# Editing a nanobody against peptide deformylase

A histidine from the metal-binding HEXXH motif marks this site on the target, a peptide deformylase from Bacillota. Nothing here has been measured at the bench: the structures and all changes in binding are computed.

Target sequence: MAYRNIRNNKENNTILRKQAKKVENIDNKVLTLLEDMADTMYQEEGVGLAAPQVGVLKRLVVIDIGAGLIKLINPEIMEQSGQQQGMEGCLSVPGISGEVVRPQKVRIKAQNETGAYFELEGTDLLARAICHEIDHLNGVLFIDKIVPDSNVDNQNERSRRIQ

Starting nanobody (VHH): QVQLQESGGGLVQAGGSLRLSCTTSGFTYRVPSISWFRQAPGEEREFVGEIFGSMFPPRYADSVKGRFTISRDNAKNTFYLQMNSLKTEDTAVYYCARIASENPKRYNPEYYGPWGQGTQVTVSS

This is the structural model for those sequences.
Amino acid sequence: MAYRNIRNNKENNTILRKQAKKVENIDNKVLTLLEDMADTMYQEEGVGLAAPQVGVLKRLVVIDIGAGLIKLINPEIMEQSGQQQGMEGCLSVPGISGEVVRPQKVRIKAQNETGAYFELEGTDLLARAICHEIDHLNGVLFIDKIVPDSNVDNQNERSRRIQ
Amino acid sequence: QVQLQESGGGLVQAGGSLRLSCTTSGFTYRVPSISWFRQAPGEEREFVGEIFGSMFPPRYADSVKGRFTISRDNAKNTFYLQMNSLKTEDTAVYYCARIASENPKRYNPEYYGPWGQGTQVTVSS
């Protein structure tokens, strides 16, 4: 496993705004990238990471909110319901945080490392992490979705530098 | 061989402060989150708070919000529970634990583990 440099939105990283491509062939390069993404996520104290954040336009996501590593290849949201509002931060937007509205529950479909399809249901924090990471695959950053309210006014200087 | 060990408990006067530690070992990666629970005699374990990685801020039970703060020191593989403005009702054995389920009910101890051995906090009036 190897560390991979995390792309920062302030360093003219246009890759963060591009659409990631579907993985058609799950080969050893994809498997190695998933392990490198996981290692990078843990070293940076993240709970999720998407491949565009490490400079690769593939639809790959890793997540661990504490219960163990989840690897998602070609994830798609199939259903979503409810709402929650909560704080988010991002390894690609250092020093910035803000409140974002997300579904309370999502059901996704993805492939595992053998290429087999599976479904995953996330609620609460896992739902938030899944939505956050899938947004990365579509060139969307959480700063695009920050709720304008009194919490934004009370956030530290970091939140105001995202533009 | 995953292990969590709490320390720092003791006797303190109401209004005082105490810092608990949760030292982690036997994990392949840095532990991404830790939850604190407490248990008074004859009571069920109740959620106190938890800390995550950079994406999410710490979360706290309403009864301790504003008085307790969770932090971490990665160099020591240690999490801290800073307890300020202590009240007699904060008397309990305090435990740290990992989330054991991808979709845990935050207040249900069965979705957490492995657990530490606990450390006693006694707040005198």

Numbering runs sequentially along each chain and follows no antibody scheme. The histidine is target H132, and the binder reaches it with M55 of CDR2. Beside M55, binder F52 and F56 rest against target L125. CDR1 meets target Y42 and I65, while CDR3 extends from target G66 to the strand ending at target T123.

Each mutant is made from the best design so far, called the parent, and compared with it. All edits are in the binder.

## R98L and E102F

Both edits replace charged CDR3 residues with hydrophobic ones. In the parent, R98 hydrogen-bonds to the backbone of target G66, and E102 lies against target I70.

The mutant is predicted to bind far more weakly and is dropped. It cannot be placed reliably on the target, so its contacts are unknown. A leucine side chain cannot supply arginine's hydrogen bond, which may matter, but either edit could be responsible.

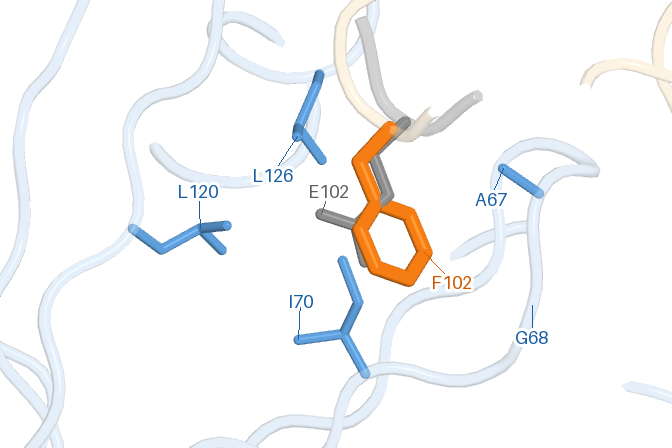
E102F is shown with target A67, I70, L120 and L126, with the old side chain in gray, the new one in orange and target residues in blue. Each close-up shows one of several predicted models, with close polar atoms joined by dashes; the discussion ignores those that don't recur across predictions.

## Y29R

This edit puts arginine in place of a CDR1 tyrosine that touches target M1 and Y42.

Predicted affinity increases, and the mutant becomes the parent. R29 keeps the contact with target Y42 and forms salt bridges with E35 and D39 on the same target helix. Arginine probably suits this spot because its long aliphatic stem can lie along the aromatic ring while its positive tip reaches acids whose charge tyrosine cannot balance.

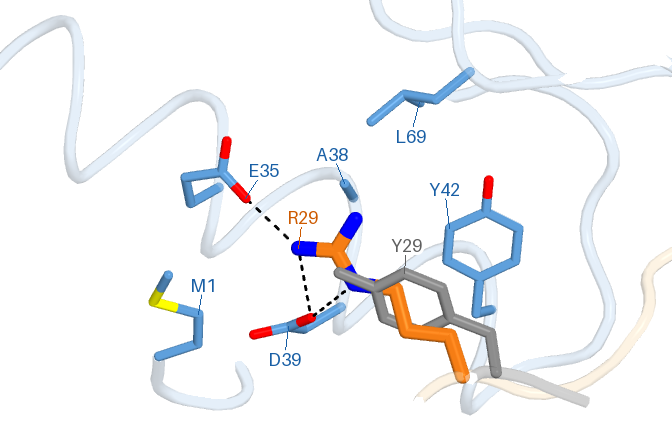
Y29R is shown with target M1, E35, D39 and Y42.

## R30P and E102I

In CDR1, R30 rests on target Q43, hydrogen-bonds to its backbone and forms a salt bridge with target E45. It becomes proline, while E102, which touches target I70, becomes isoleucine.

Together the edits are predicted to impair binding, so the parent stays. P30 only grazes target Y42, and I102 sits against target L126 instead of I70. The lost polar contacts of R30 offer a tempting explanation, but this mutant cannot separate the two edits.

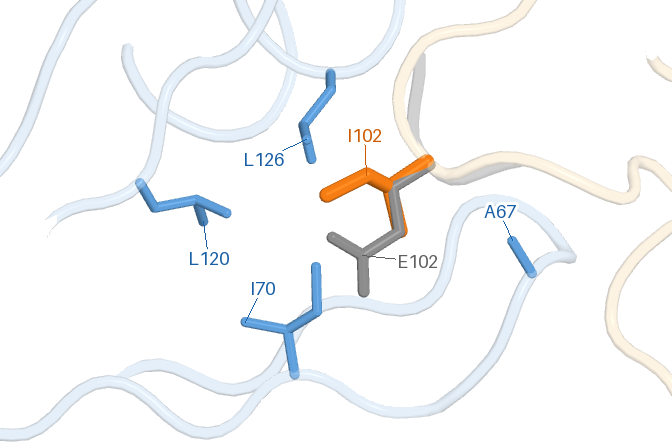
E102I is shown with target A67, I70, L120 and L126.

## R30P

Here proline is introduced alone, replacing the arginine that engages target Q43 and E45.

Predicted affinity is essentially unchanged, and the parent keeps R30. Again P30 makes only glancing contact with target Y42. The arginine's bonds may be worth little once the cost of shedding water is paid, or proline's rigidity may compensate for their loss. The previous decline therefore seems to involve E102I, at least in combination with proline.

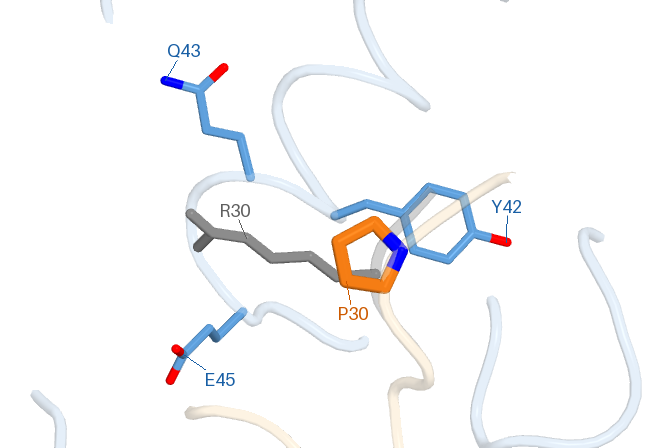
R30P is shown with target Y42, Q43 and E45.

## S33N and F52W

Two side chains grow in this mutant. S33 in CDR1 hydrogen-bonds to the backbone of target I65, and F52 in CDR2 contacts target V47 and L125.

The pair is predicted to destabilize the complex greatly, and neither edit is kept. N33 loses the hydrogen bond and just brushes target I65 and G66. W52 retains the phenylalanine's partners and adds target I65. Binder P104 also reaches that isoleucine, while binder E102 leaves target I70. The added bulk plausibly crowds this region, trading a well-placed polar bond for less useful nonpolar contact, though each edit's share is unknown.

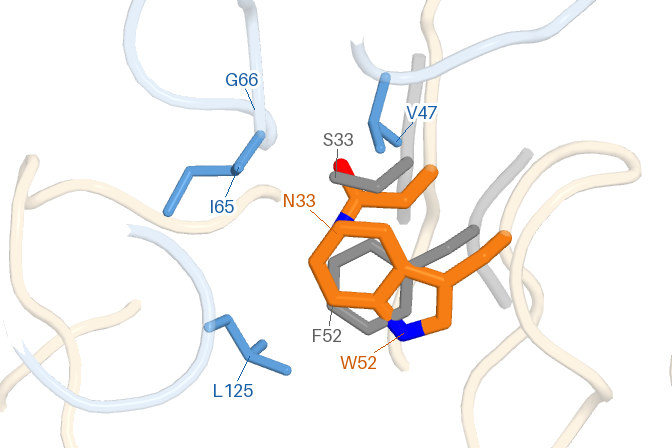
F52W and S33N are shown with target V47, I65, G66 and L125.

## R30Y and F56W

Tyrosine replaces R30, the partner of target Q43 and E45. Tryptophan replaces F56, whose ring sits among target V47, L125 and R128.

This mutant is predicted to bind much worse, leaving the parent in place. Y30 lies against target Y42 and E45. W56 keeps the old contacts, spreads onto target E88, G89 and A129, and hydrogen-bonds to the G89 backbone. Meanwhile binder M55 loses its own backbone bond to target G89 and leaves target A129 and H132, touching target L91 instead. A likely reading is that the larger ring displaces its neighbour from the pocket, although R30Y may also contribute. One residue can gain contacts at another's expense.

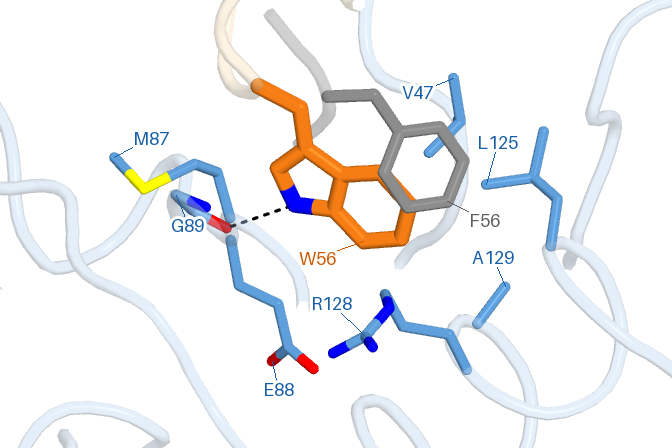
F56W is shown with target V47, E88, G89, L125, R128 and A129.

## G53E

G53 in CDR2 makes only faint contact with target E45 and V47. The edit gives it a long, acidic side chain.

Predicted affinity decreases sharply, and glycine stays. No dependable bound arrangement emerges to show why. There may be no room for a side chain, the new charge may repel target E45, or the loop may need backbone angles that glycine adopts most easily.

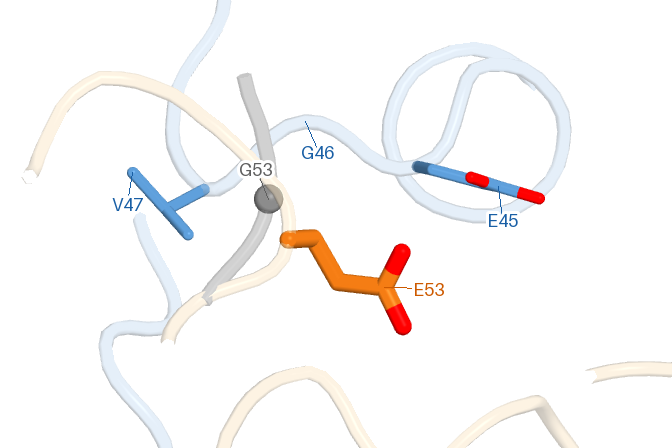
G53E is shown with target E45, G46 and V47.

## N108D

This edit turns an amide into an acid at a CDR3 position that has no persistent contact with the target.

The mutant is predicted to bind about as well as the parent and is not carried forward. D108 also stays clear of the target, so the added charge presumably has little to attract or repel.

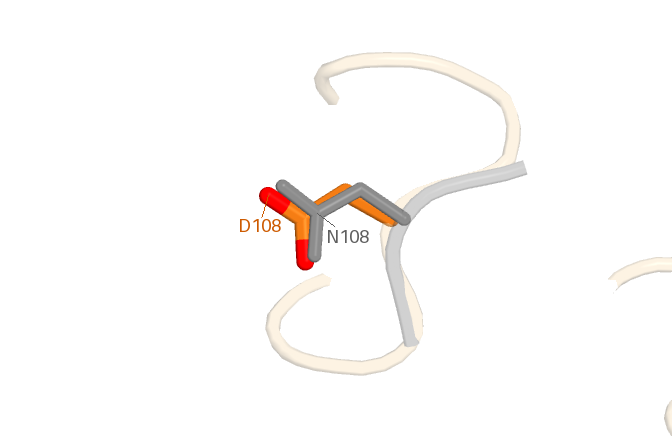
N108D is shown with no target residue near enough to be drawn.

## S101E and E102I

These adjacent edits move a CDR3 glutamate back one position and put isoleucine where it was. In the parent, S101 skims target A67 and E102 touches target I70.

The combination is predicted to improve binding, and both edits join Y29R in the parent. E101 still only skims target A67, while I102 settles against target L126. Elsewhere, binder S54 gains contact with target L91, and binder N103 fits more closely against target T123.

Isoleucine is a natural match for a leucine surface, yet the same contact appears in the R30P and E102I mutant, which is predicted to bind worse. The benefit may thus depend on E101 or on how the pair positions the loop. The contacts do not settle which.

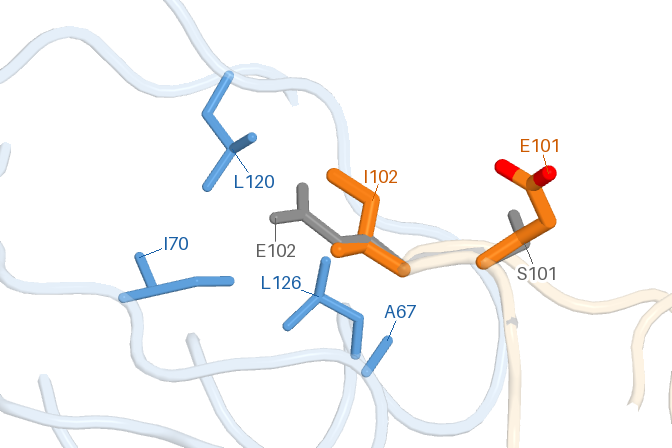
S101E and E102I are shown with target A67, I70, L120 and L126.

## F52R and I102N

Polar side chains replace two hydrophobic ones: F52, which lies on target V47 and L125, and I102, which lies on target L126.

The edits are predicted to impair binding severely and are discarded. R52 keeps target L125 and hydrogen-bonds to the backbone of target I65, but gives up target V47. N102 remains against target L126. Binder I99 loses its contact with target G66, and binder N103 its close packing with target T123. Pressing polar groups against nonpolar surfaces probably costs more than the new bond returns, at either position or both.

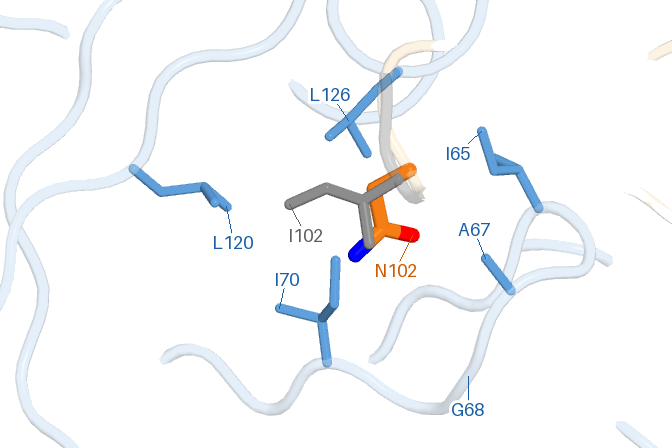
I102N is shown with target A67, I70, L120 and L126.

## I102M and N103T

Methionine replaces I102, next to target L126, and threonine replaces N103. That asparagine lies along target G122 and T123, hydrogen-bonding to the backbone of target E121 and to both the backbone and side chain of T123.

The mutant is predicted to bind more weakly, so the parent is retained. M102 reaches target A67 and I70 as well as L126, but T103 has no lasting hold on the target. Other contacts rearrange: binder R59 gains a salt bridge with target D124, and binder R106 bonds to the backbone of target I65 as binder S33 lets go of it. These gains apparently fall short, perhaps because the shorter, branched threonine cannot reproduce the amide's bonds to the strand. Neither edit is tested alone.

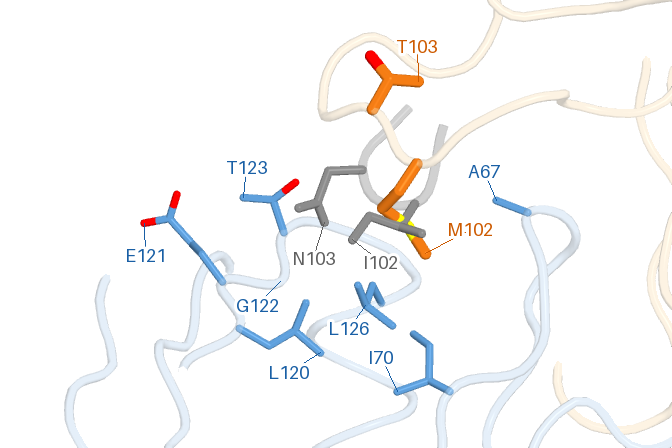
I102M and N103T are shown with target A67, I70, E121, G122, T123 and L126.

## F56Y and P58N

In CDR2, a hydroxyl is added to F56, the ring contacting target V47, L125 and R128. Asparagine replaces P58, which has no regular partner on the target.

Predicted affinity holds roughly level, and the parent is unchanged. The nanobody shifts, however, and Y56 now meets target M87 and E88, while N58 remains unengaged. Binder F27, F52 and S54 pick up target Y42, I65 and E44, respectively. In exchange, binder S33 loses its bond to target I65, and binder S54 and M55 leave target L91 and V47. The gains and losses seem to cancel, which does not show that tyrosine fits the phenylalanine's original niche.

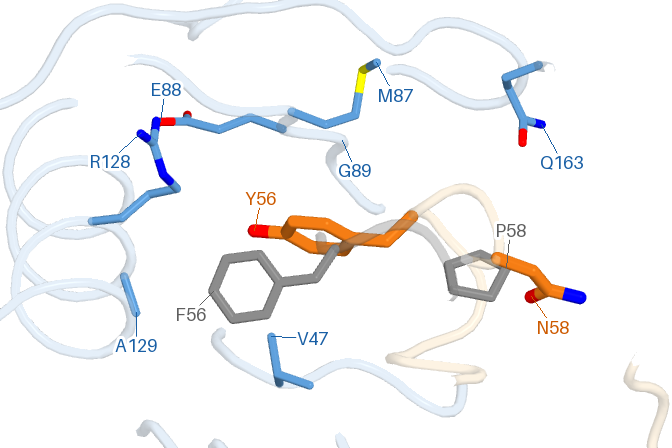
F56Y and P58N are shown with target V47, M87, E88 and R128.

## R29E and E101W

The first edit reverses the charge of R29, which pairs with target E35 and D39 and leans on target Y42. The second puts tryptophan at E101, in light contact with target A67.

A large decrease in affinity is predicted, and both edits are rejected. The mutant has no trustworthy placement on the target. Repulsion between binder E29 and the acidic helix would fit the earlier result for Y29R, but the bulky W101 could also interfere.

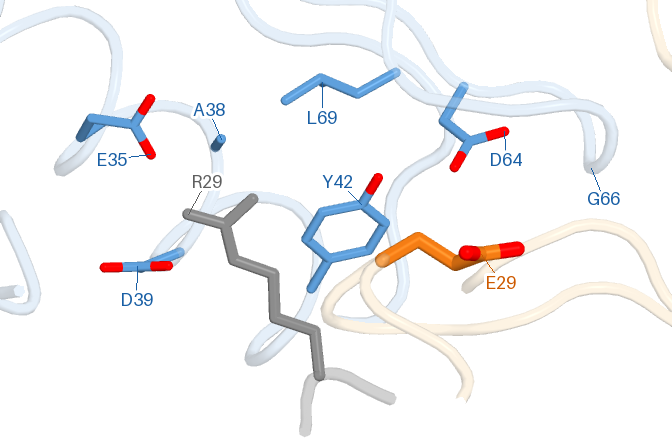
R29E is overlaid on the parent's pose, with target E35, D39 and Y42.

## S33T

This edit adds a methyl group to S33, the serine that hydrogen-bonds to the backbone of target I65.

It is predicted to destabilize the complex, so serine stays. T33 makes the same hydrogen bond, and the contacts alone do not explain the decline. Limited room is one possibility, consistent with the result for the mutant carrying the larger N33.

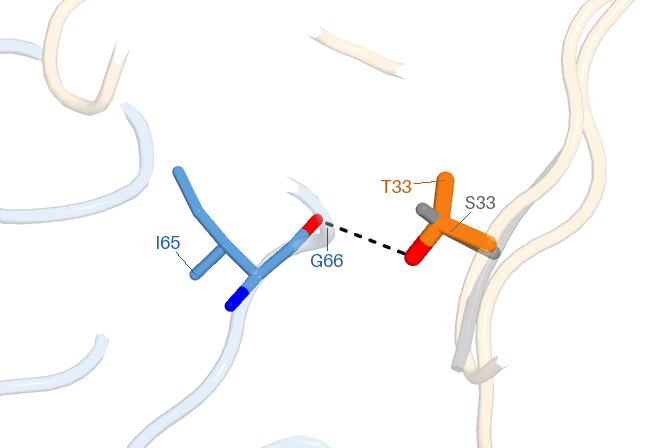
S33T is shown with target I65 and G66.

## R30A and M55Y

Alanine replaces R30, which in this parent touches target Y42 and Q43 and bonds to the Q43 backbone. Tyrosine replaces M55, which nestles among target V47, A129 and H132 and shares a backbone hydrogen bond with target G89.

The mutant is predicted to bind far worse and is set aside. Its position on the target is too uncertain for contacts to be assigned. Since position 30 tolerates proline, suspicion falls on M55Y, whose rigid ring may not fit a pocket that accepts flexible methionine. That remains an inference without the single edit.

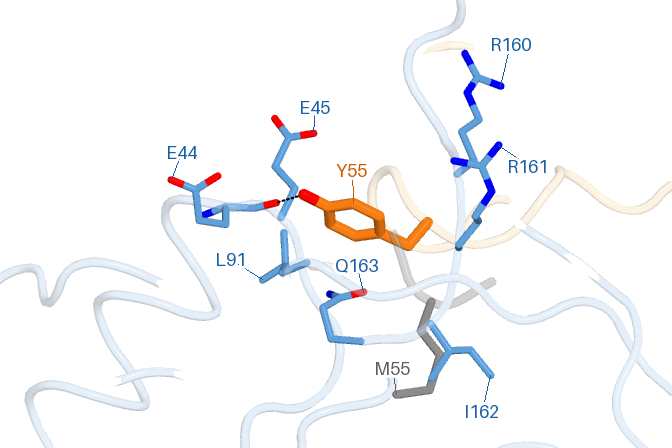
M55Y is shown with target E44, E45, L91 and R160 to Q163.

## The design with Y29R, S101E and E102I

The best design overall is: QVQLQESGGGLVQAGGSLRLSCTTSGFTRRVPSISWFRQAPGEEREFVGEIFGSMFPPRYADSVKGRFTISRDNAKNTFYLQMNSLKTEDTAVYYCARIAEINPKRYNPEYYGPWGQGTQVTVSS

It is predicted to bind far more tightly than the starting nanobody, and its interface is modelled with moderate confidence.

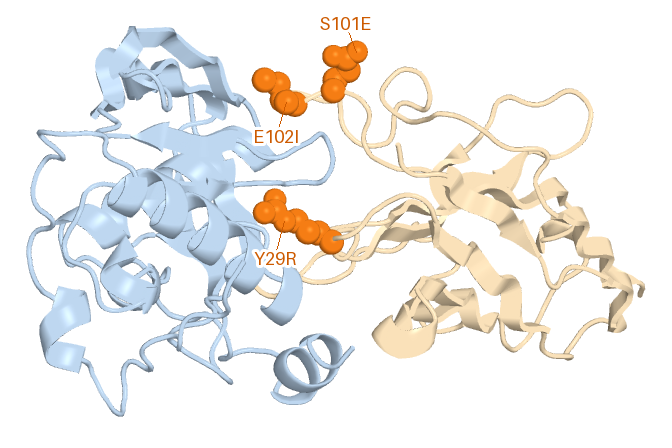
The whole complex is shown with the target in pale blue, the binder in pale orange and the side chains of binder R29, E101 and I102 as orange spheres.

## What this target wants from a binder

At the centre of the site, the predictions favor hydrophobic CDR2 side chains of the original size. Binder F52 and F56 cover target V47 and L125, while a flexible M55 reaches target H132 and pairs its backbone with target G89. Glycine is favored over glutamate at binder position 53.

Around that core, they favor a long, positive side chain at binder position 29, facing target E35 and D39. They also favor keeping the polar groups that grip the target's backbone: a small serine at binder position 33 and, on the evidence of paired edits, binder R98 and N103. Binder I102 against target L126 is favored in combination with binder E101. Binder positions 30 and 108 appear more forgiving.

The predictions argue against enlarging binder S33 and, less directly, against tryptophan at binder positions 52 or 56, tyrosine at 55, an acid at 29, and polar replacements for F52 and I102. Extra contacts tend to bring no predicted benefit here when they come at the cost of existing hydrogen bonds to the target's backbone.